# Shaping a nanobody against a bacterial ppGpp hydrolase

The target is a bacterial guanosine-3',5'-bis(diphosphate) 3'-pyrophosphohydrolase, an enzyme that breaks down the stress signal ppGpp.

Target sequence, possibly one domain of the protein: MSTLERAIVVAARAHEGQYDKGGSAYILHPLRVMMRVCTPEQRIVAVLHDVLEDTPLTVADLAREGFPLKILAALLSLSRRDGESYEAFVVRLGDDPLAREVKLADLADNSDLTRIPSPGPADLARLSRYQQASAYLQALA

The site is built from helices and loops and is rich in charged side chains. The binder is a 115-residue nanobody.

Starting sequence: EVQLVESGGGLVQTGDSLRLSCAASGSISNGYSSAWFRQAPGKQRELVARVRASGAIYYADFAKVRFTISRDTAKQTVYLQMSSLRPEDTAVYYCAVYQFKEFYWGQGTQVTVSS

Computed backbone of the complex, before any changes:
């Protein structure tokens, strides 16, 4: 069974060489999300939550690392399916309590205006969608 | 900033083939997803095909048999090979790149399939 430390190593290696719009190492986003949640399972899911979306790693690769089915299911719930609307994605992931808690933390990090130095109309529209998603997921708790 | 330029569209007849190309420029990190979407007049934009960072490929049902997506990472170019074209394939075809919760779109290339 893989540990939080192993999850951090996997995420850091998978995101190596990736940068956000501001030029910061992309790994900082999963690390901030990890620090927003409390339980070991939540932290493992949080630090890995973008690996399937933004890196060449697959769910099979994560299974080979020894992450249990509960973690893998949450990571799959946090991955938007091909052709899925954002709204349908949020409703679906909300059915997994582990994925829901991590997504709330992810939305909180993505909504941090201190890291959006000159928000335009597209940024404001994205923030509105994030606020709606957060409200929906919070109501499920 | 990421810029995407589609090419290869045009007017063709039913049964013809076309290859669409999409060249990406600007700052793209490793691990991005590439996709083709299409939009017919008065309809919503719909996913045609996607290649994920892992190399996993998805096709919409209408595209599975007749269309092939491929990617040349050295050239930062994604292709859509379309064969056995039908009038219902008439649409503007858009290239998209997805990374870090952001979509980047091209301007689109028109494909028109006549009877």
């Amino acid at each position: 069974m893989s540990t939080l430390e192993r999850a951090i190593v996997v995420a850091a290696r998978a995101h190596e060489g990736q940068y956000d719009k501001g030029g910061s190492a992309y790994i900082l986003h999963p690390l901030r999300v990890m620090m927003r949640v409390c339980t070991p399972e939540q932290r493992i899911v949080a630090v890995l939550h973008d690996v399937l979306e933004d890196t060449p790693l697959t769910v099979a690769d994560l299974a080979r690392e020894g992450f249990p089915l509960k973690i893998l299911a949450a990571l799959l719930s946090l991955s938007r399916r091909d052709g899925e609307s954002y709204e349908a994605f949020v409703v679906r992931l909300g059915d997994d309590p582990l994925a829901r808690e991590v997504k709330l933390a992810d939305l909180a990090d993505n909504s941090d205006l201190t890291r959006i130095p000159s928000p335009g109309p597209a940024d404001l529209a994205r923030l509105s969608r994030y606020q709606q998603a957060s409200a929906y997921l919070q109501a499920l708790a | 900033e990421v810029q995407l330029v589609e090419s290869g569209g045009g007017l063709v007849q039913t049964g013809d083939s076309l290859r669409l190309s999409c060249a990406a420029s600007g700052s793209i990190s490793n691990g991005y997803s590439s996709a083709w979407f299409r939009q017919a007049p008065g309809k919503q934009r719909e996913l045609v095909a996607r290649v994920r960072a892992s190399g996993a490929i998805y096709y919409a049902d209408f595209a599975k048999v007749r269309f092939t997506i491929s990617r040349d990472t050295a050239k930062q170019t994604v292709y859509l090979q379309m064969s056995s074209l039908r009038p219902e394939d008439t649409a503007v075809y858009y290239c998209a790149v997805y990374q870090f919760k952001e979509f980047y779109w091209g301007q689109g290339t028109q494909v028109t399939v006549s009877s």

Residues are numbered sequentially along each chain, not by an antibody scheme. At the start, the binder's CDR1 loop meets target Q18 and Y19. CDR2 faces target E53, T55, P56, R80 and D82. CDR3 reaches target Y26 and H29, the acids D50, D54 and D106, and the basic K21 and R126.

All structures and outcomes here come from computed predictions, not from measurements. Each step edits the template, meaning the best design so far, and is compared with it.

## CDR3 beside target Y26

Step 1 makes the binder edit F100→Y, which is predicted to weaken binding. F100 rests against target Q18, Y26 and D54, and its backbone hydrogen-bonds to D54. Tyrosine keeps Q18 and Y26 but trades D54 for packing on target Y19 and a hydrogen bond to that residue's backbone. The added hydroxyl may draw the residue into a less useful position, so a new hydrogen bond need not be a net gain. The template keeps F100.

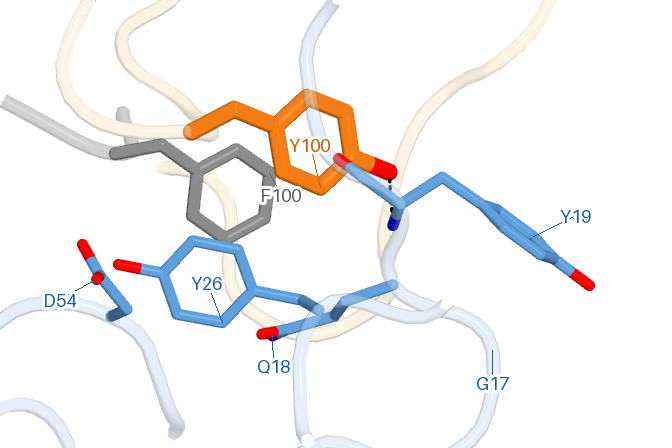
F100→Y near target Q18, Y19, Y26 and D54, with the old side chain in gray, the new one in orange and target residues in blue. Here and below, any dashes link polar atoms that lie close in one sampled model; the text follows the consensus of the predictions, so the two can differ.

With F100→L in step 2, predicted binding is about the same. Leucine preserves the packing on target Q18, Y26 and D54 and the backbone bond to D54, which suggests that an aromatic ring is unnecessary here. The edit is not carried forward.

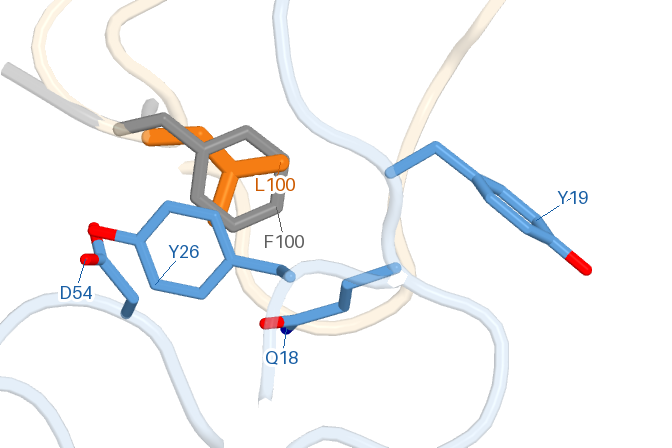
F100→L beside target Q18, Y19, Y26 and D54.

## CDR1 and CDR2, from target Q18 to D82

Step 3, G31→R/R50→Y, is computed to be strongly unfavorable. In the template, binder G31 only brushes target Q18, E53, D54 and T55, while binder R50 forms a salt bridge with target D82. The variant cannot be placed reliably, so its contacts are unknown. Crowding at position 31 or the lost charge at position 50 could be responsible, and both edits are dropped.

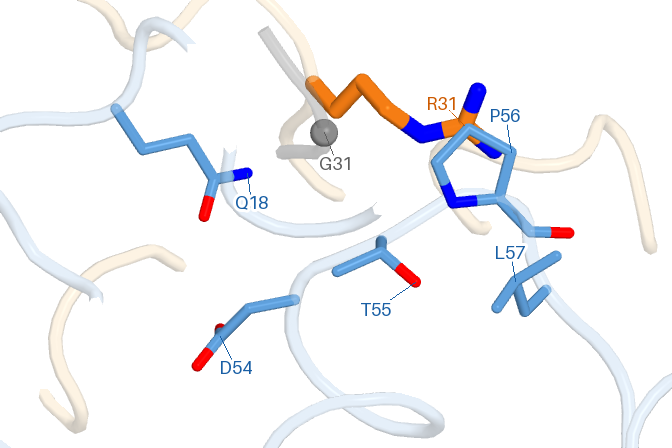
G31→R, overlaid on the earlier design's pose, near target Q18, D54, T55 and P56.

By the model, S29→Y/R52→Q in step 4 makes the nanobody far less likely to bind. Binder S29 normally touches target Q18 and hydrogen-bonds to the Y19 backbone. Binder R52 pairs with target E53 and D82 and bonds to the R80 backbone. Neutral glutamine cannot replace those salt bridges, a plausible cost, but there is no dependable structure and the tyrosine may contribute. The template stands.

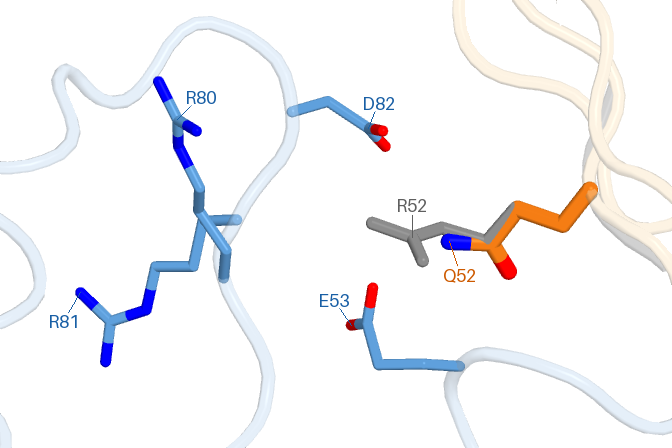
R52→Q, superimposed on the earlier design's pose, with target E53, R80, R81 and D82.

Step 5 combines S54→L/Y58→G and is predicted to weaken binding greatly. Binder S54 lies against target P56, and binder Y58 against target D82. Leucine adds bulk at one spot, while glycine removes a ring and may loosen the backbone at the other. With the variant's position uncertain, neither explanation can be singled out, and neither edit is kept.

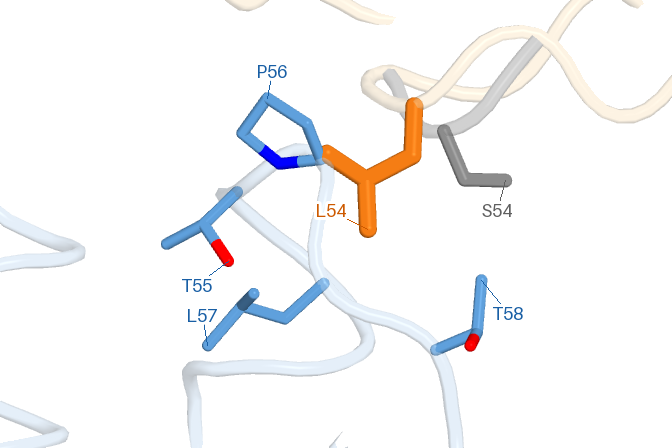
S54→L, placed on the earlier design's pose, along target T55 to T58.

## CDR3 and CDR1 around target Q18 and D54

In step 6, F100→A/F103→W is computed to be favorable. Alanine still touches target Y26 but gives up the packing on Q18 and D54, and neighboring binder K101 gains packing on target H29. Binder position 103 has no steady contact with either side chain. A smaller residue at 100 may let CDR3 settle differently, although this step alone cannot divide the credit. Both edits enter the template.

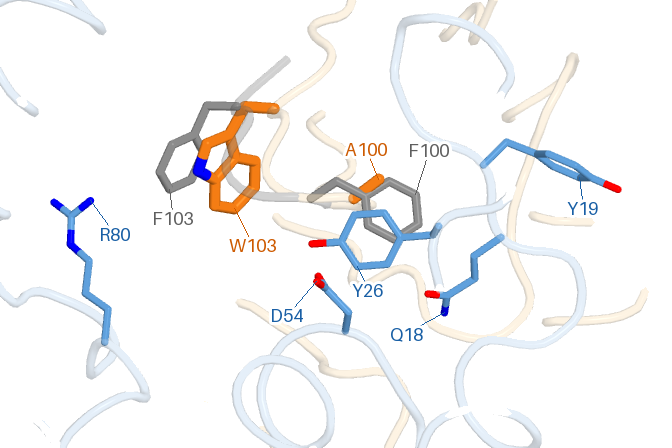
F100→A/F103→W with target Q18, Y19, Y26, D54 and R80.

Step 7 introduces S29→F/N30→R, and the design is more likely to bind, by the model. Where serine touches target Q18, phenylalanine covers both Q18 and Y19. At binder position 30, a side-chain hydrogen bond to Q18 gives way to one from the backbone, and binder S54 loses contact with target P56. Broader packing could help, as could extra positive charge near an acidic site, though R30 forms no salt bridge. The pair is carried forward.

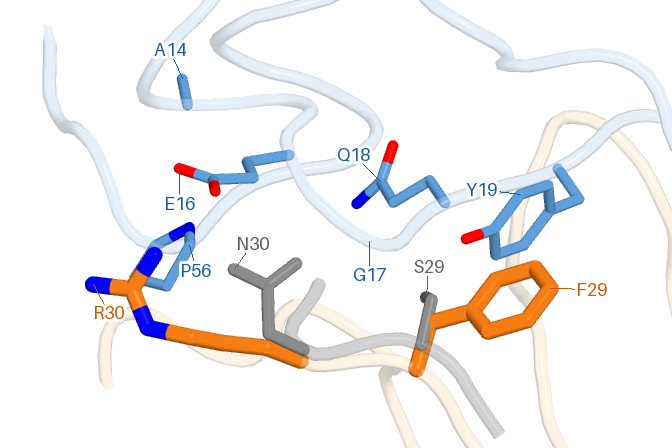
S29→F/N30→R near target G17, Q18 and Y19.

Step 8, A100→F, is predicted to weaken binding. In this template, A100 touches target Y26 and makes a backbone hydrogen bond to D54. Phenylalanine lies on target Y19 and D20 instead, while binder K101 loses a hydrogen bond to target H49 and binder R50 a salt bridge to target E53. Because binder W103 is unchanged, this isolates a preference for alanine in the present background, perhaps because the ring displaces the loop. A100 stays.

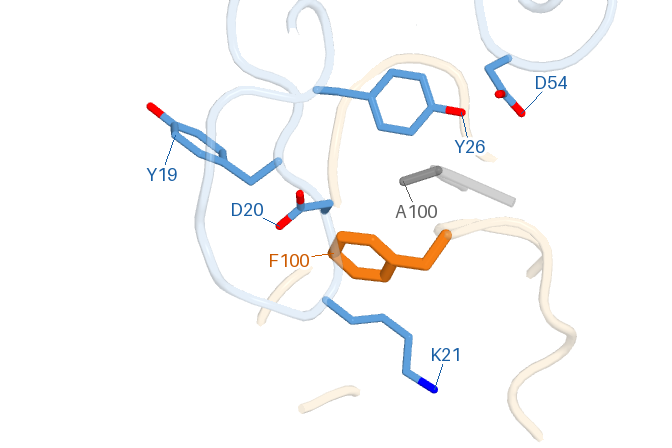
A100→F among target Y19, D20, K21, Y26 and D54.

The edit in step 9, G31→P, is predicted to strengthen binding. Glycine only grazes target D54, T55 and P56, whereas proline packs against P56. Nearby, binder F29 shifts from target Y19 to D54, binder A53 moves from P56 to T55, and binder S54 regains P56, although binder R30 loses its bond to Q18. Proline supplies a small nonpolar surface and restricts the backbone, and either property may help. P31 joins the template.

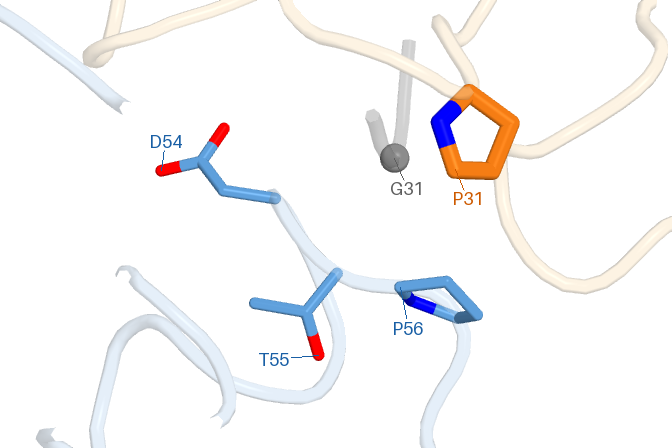
G31→P facing target D54, T55 and P56.

## The salt bridges and CDR1 position 29

Step 10 makes F29→L/R50→Y, leaving the nanobody far less likely to bind, by the model. The template's F29 packs against target Q18 and D54, and its R50 pairs with target D82. No trustworthy arrangement emerges for the variant, which is set aside. Both designs containing R50→Y fare this way, casting suspicion on that edit, but each carries a second change.

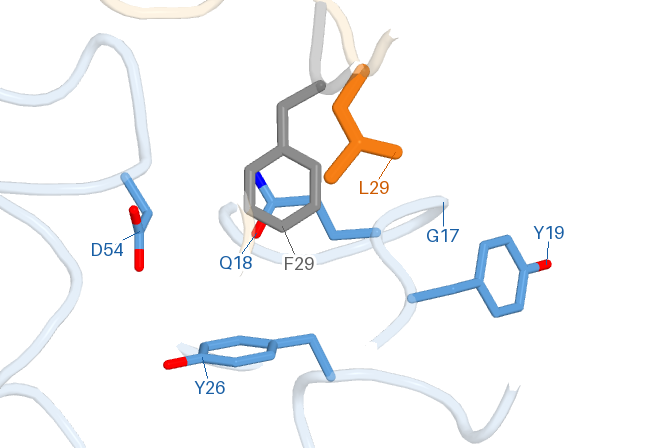
F29→L, overlaid on the earlier design's pose, near target Q18, Y19, Y26 and D54.

R50→K/E102→D, in step 11, is computed to be highly unfavorable. Yet the salt bridges persist, from binder position 50 to target D82 and from position 102 to target K21 and R126. Binder framework residue L47 loses contact with D82, and binder K101 comes close to the like charge of target K103. The shorter side chains may maintain their pairings at the expense of the surrounding fit, so conserving charge is no guarantee. R50 and E102 remain.

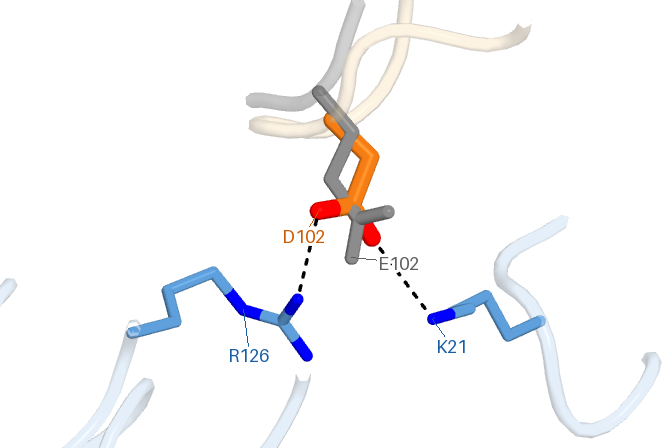
E102→D with target K21 and R126.

Step 12, F29→H/Q99→K, is predicted to weaken binding sharply. The binder's histidine only skims target G17, abandoning phenylalanine's packing on Q18 and D54. Binder position 99 stays marginal, near target D54 before and Y19 after, and binder A100 loses its backbone bond to D54. A more polar ring at 29 or a new charge at 99 may unsettle this shared patch. Both edits are discarded.

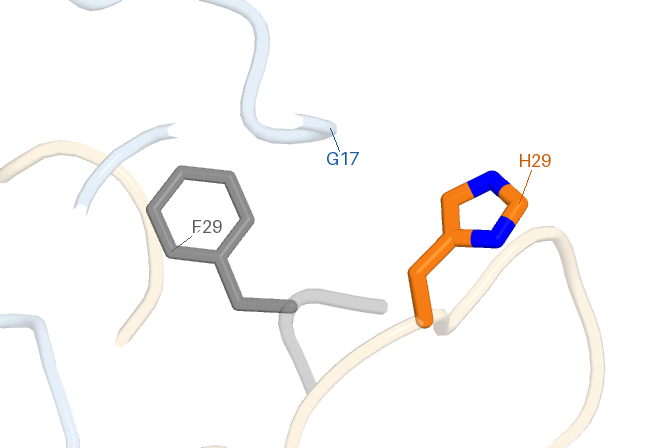
F29→H near target G17, with the old binder superimposed on the new pose.

For F29→L/S54→T in step 13, the computed effect is strongly unfavorable. Leucine touches target G17 and Q18 but no longer D54, while threonine keeps target P56 and adds T58. Elsewhere, binder R52 loses its salt bridge to target E53, and binder A100 its backbone bond to target D54. These polar losses may outweigh the added packing, though they cannot be assigned to one edit. The template is unchanged.

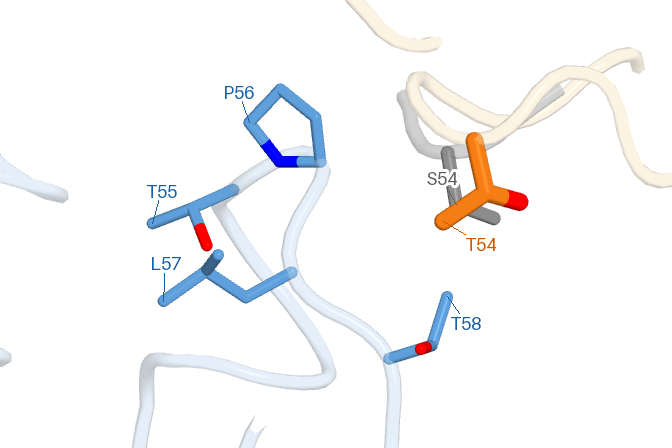
S54→T beside target T55, P56, L57 and T58.

## The end of CDR1 and the CDR2 face

Step 14 tries S34→A, which is computed to be roughly neutral. Neither serine nor alanine makes steady contact with the target, consistent with a hydroxyl that contributes little to this interface. The template retains S34.

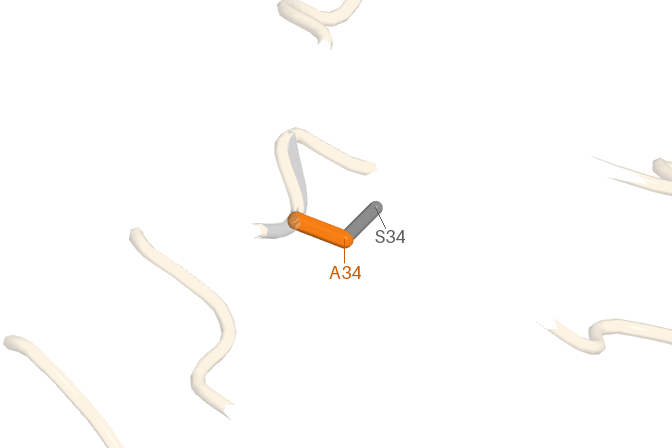
S34→A in the binder, with no target residue close enough to be drawn.

After R52→K/S54→A in step 15, the design is much less likely to bind, by the model. Lysine keeps the salt bridge to target E53 but loses D82 and the R80 backbone, and binder L47 also leaves D82. Alanine still touches target P56. Arginine's broad guanidinium group can engage several partners more readily than lysine's single amino group, which is a likely explanation, although the missing serine hydroxyl may matter too. Neither edit is adopted.

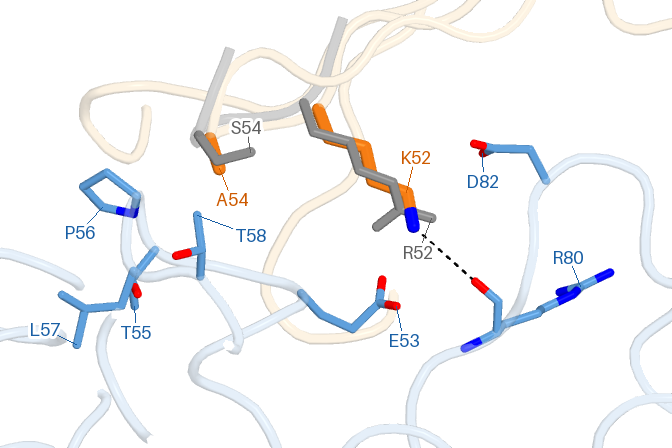
R52→K/S54→A with target E53, P56, R80 and D82.

Step 16, S54→E, is predicted to weaken binding. Glutamate keeps the contact with target P56 and reaches T58, but binder R52 loses its salt bridge to target E53. A negative charge may suit this acidic region poorly. The same bridge also disappears in the variant containing neutral T54, so added size is another possible cause. S54 is retained.

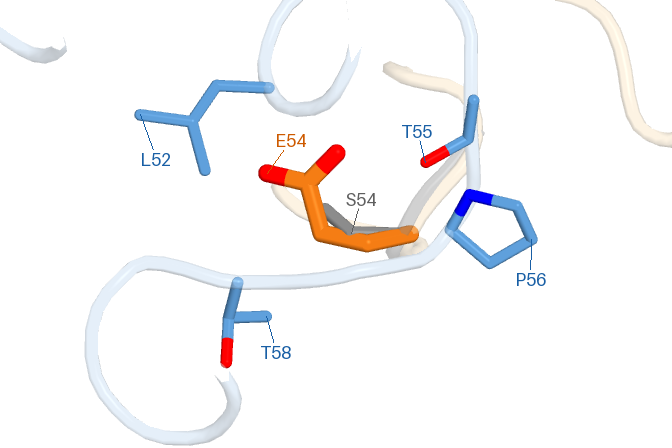
S54→E near target L52, T55, P56 and T58.

With Y58→F in step 17, the nanobody is about as likely to bind as before, by the model. Both rings lie against target D82, suggesting that this contact has little need of the hydroxyl. The template keeps Y58.

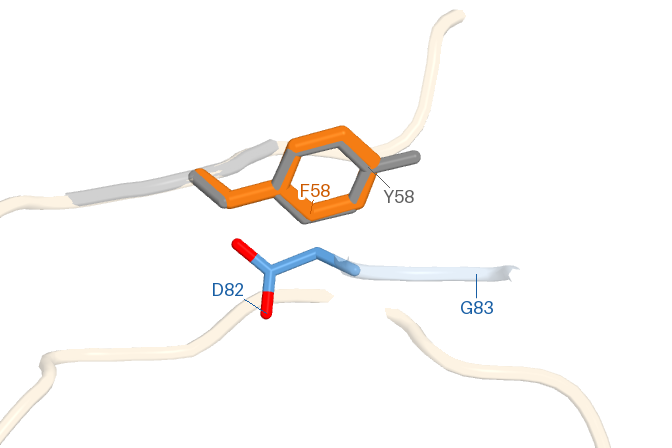
Y58→F beside target D82 and G83.

## The whole interface

The best design is the template from step 9, carrying S29→F/N30→R/G31→P/F100→A/F103→W. By the model, it is far more likely to bind than the starting nanobody, and its interface is predicted with confidence.

Final sequence: EVQLVESGGGLVQTGDSLRLSCAASGSIFRPYSSAWFRQAPGKQRELVARVRASGAIYYADFAKVRFTISRDTAKQTVYLQMSSLRPEDTAVYYCAVYQAKEWYWGQGTQVTVSS

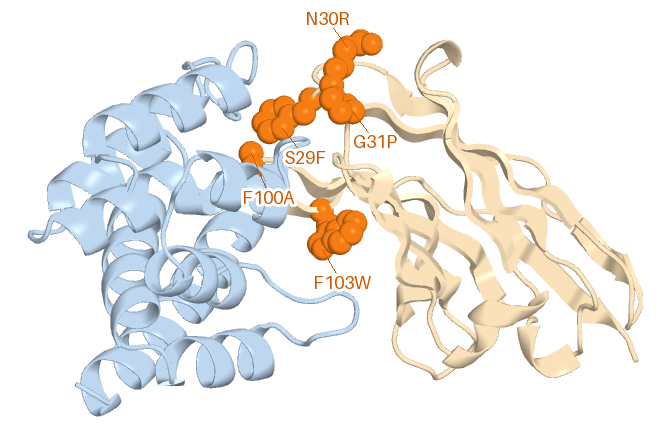
The final complex, with the target in pale blue, the binder in pale orange and side chains that differ from the start as orange spheres.

The predictions favor a binder that matches this target's charges with side chains of suitable reach. In CDR2, that means arginines: R50 pairs with target D82, and R52 with E53 and D82. Binder L47 and a ring at position 58, either tyrosine or phenylalanine, also pack against D82. In CDR3, E102 pairs with target K21 and R126, and K101 with target D50 and D106. K101 is never edited, so its importance is inferred from contacts alone.

Around these charges, the predictions favor phenylalanine at binder position 29 against target Q18 and D54, and proline at 31 and a small serine at 54 against target P56. At binder position 100 they favor alanine, which touches target Y26 while its backbone bonds to D54. Binder F29, R30 and W103 all arrive in paired edits, so their separate contributions remain uncertain.

The predictions argue against an aromatic ring at binder position 100 and glutamate at 54. They also disfavor every design that replaces R50, R52, E102 or F29, even with a similar residue, although each of those designs contains two edits. Extra contacts are best not bought at the cost of the salt bridges or the backbone bond to target D54.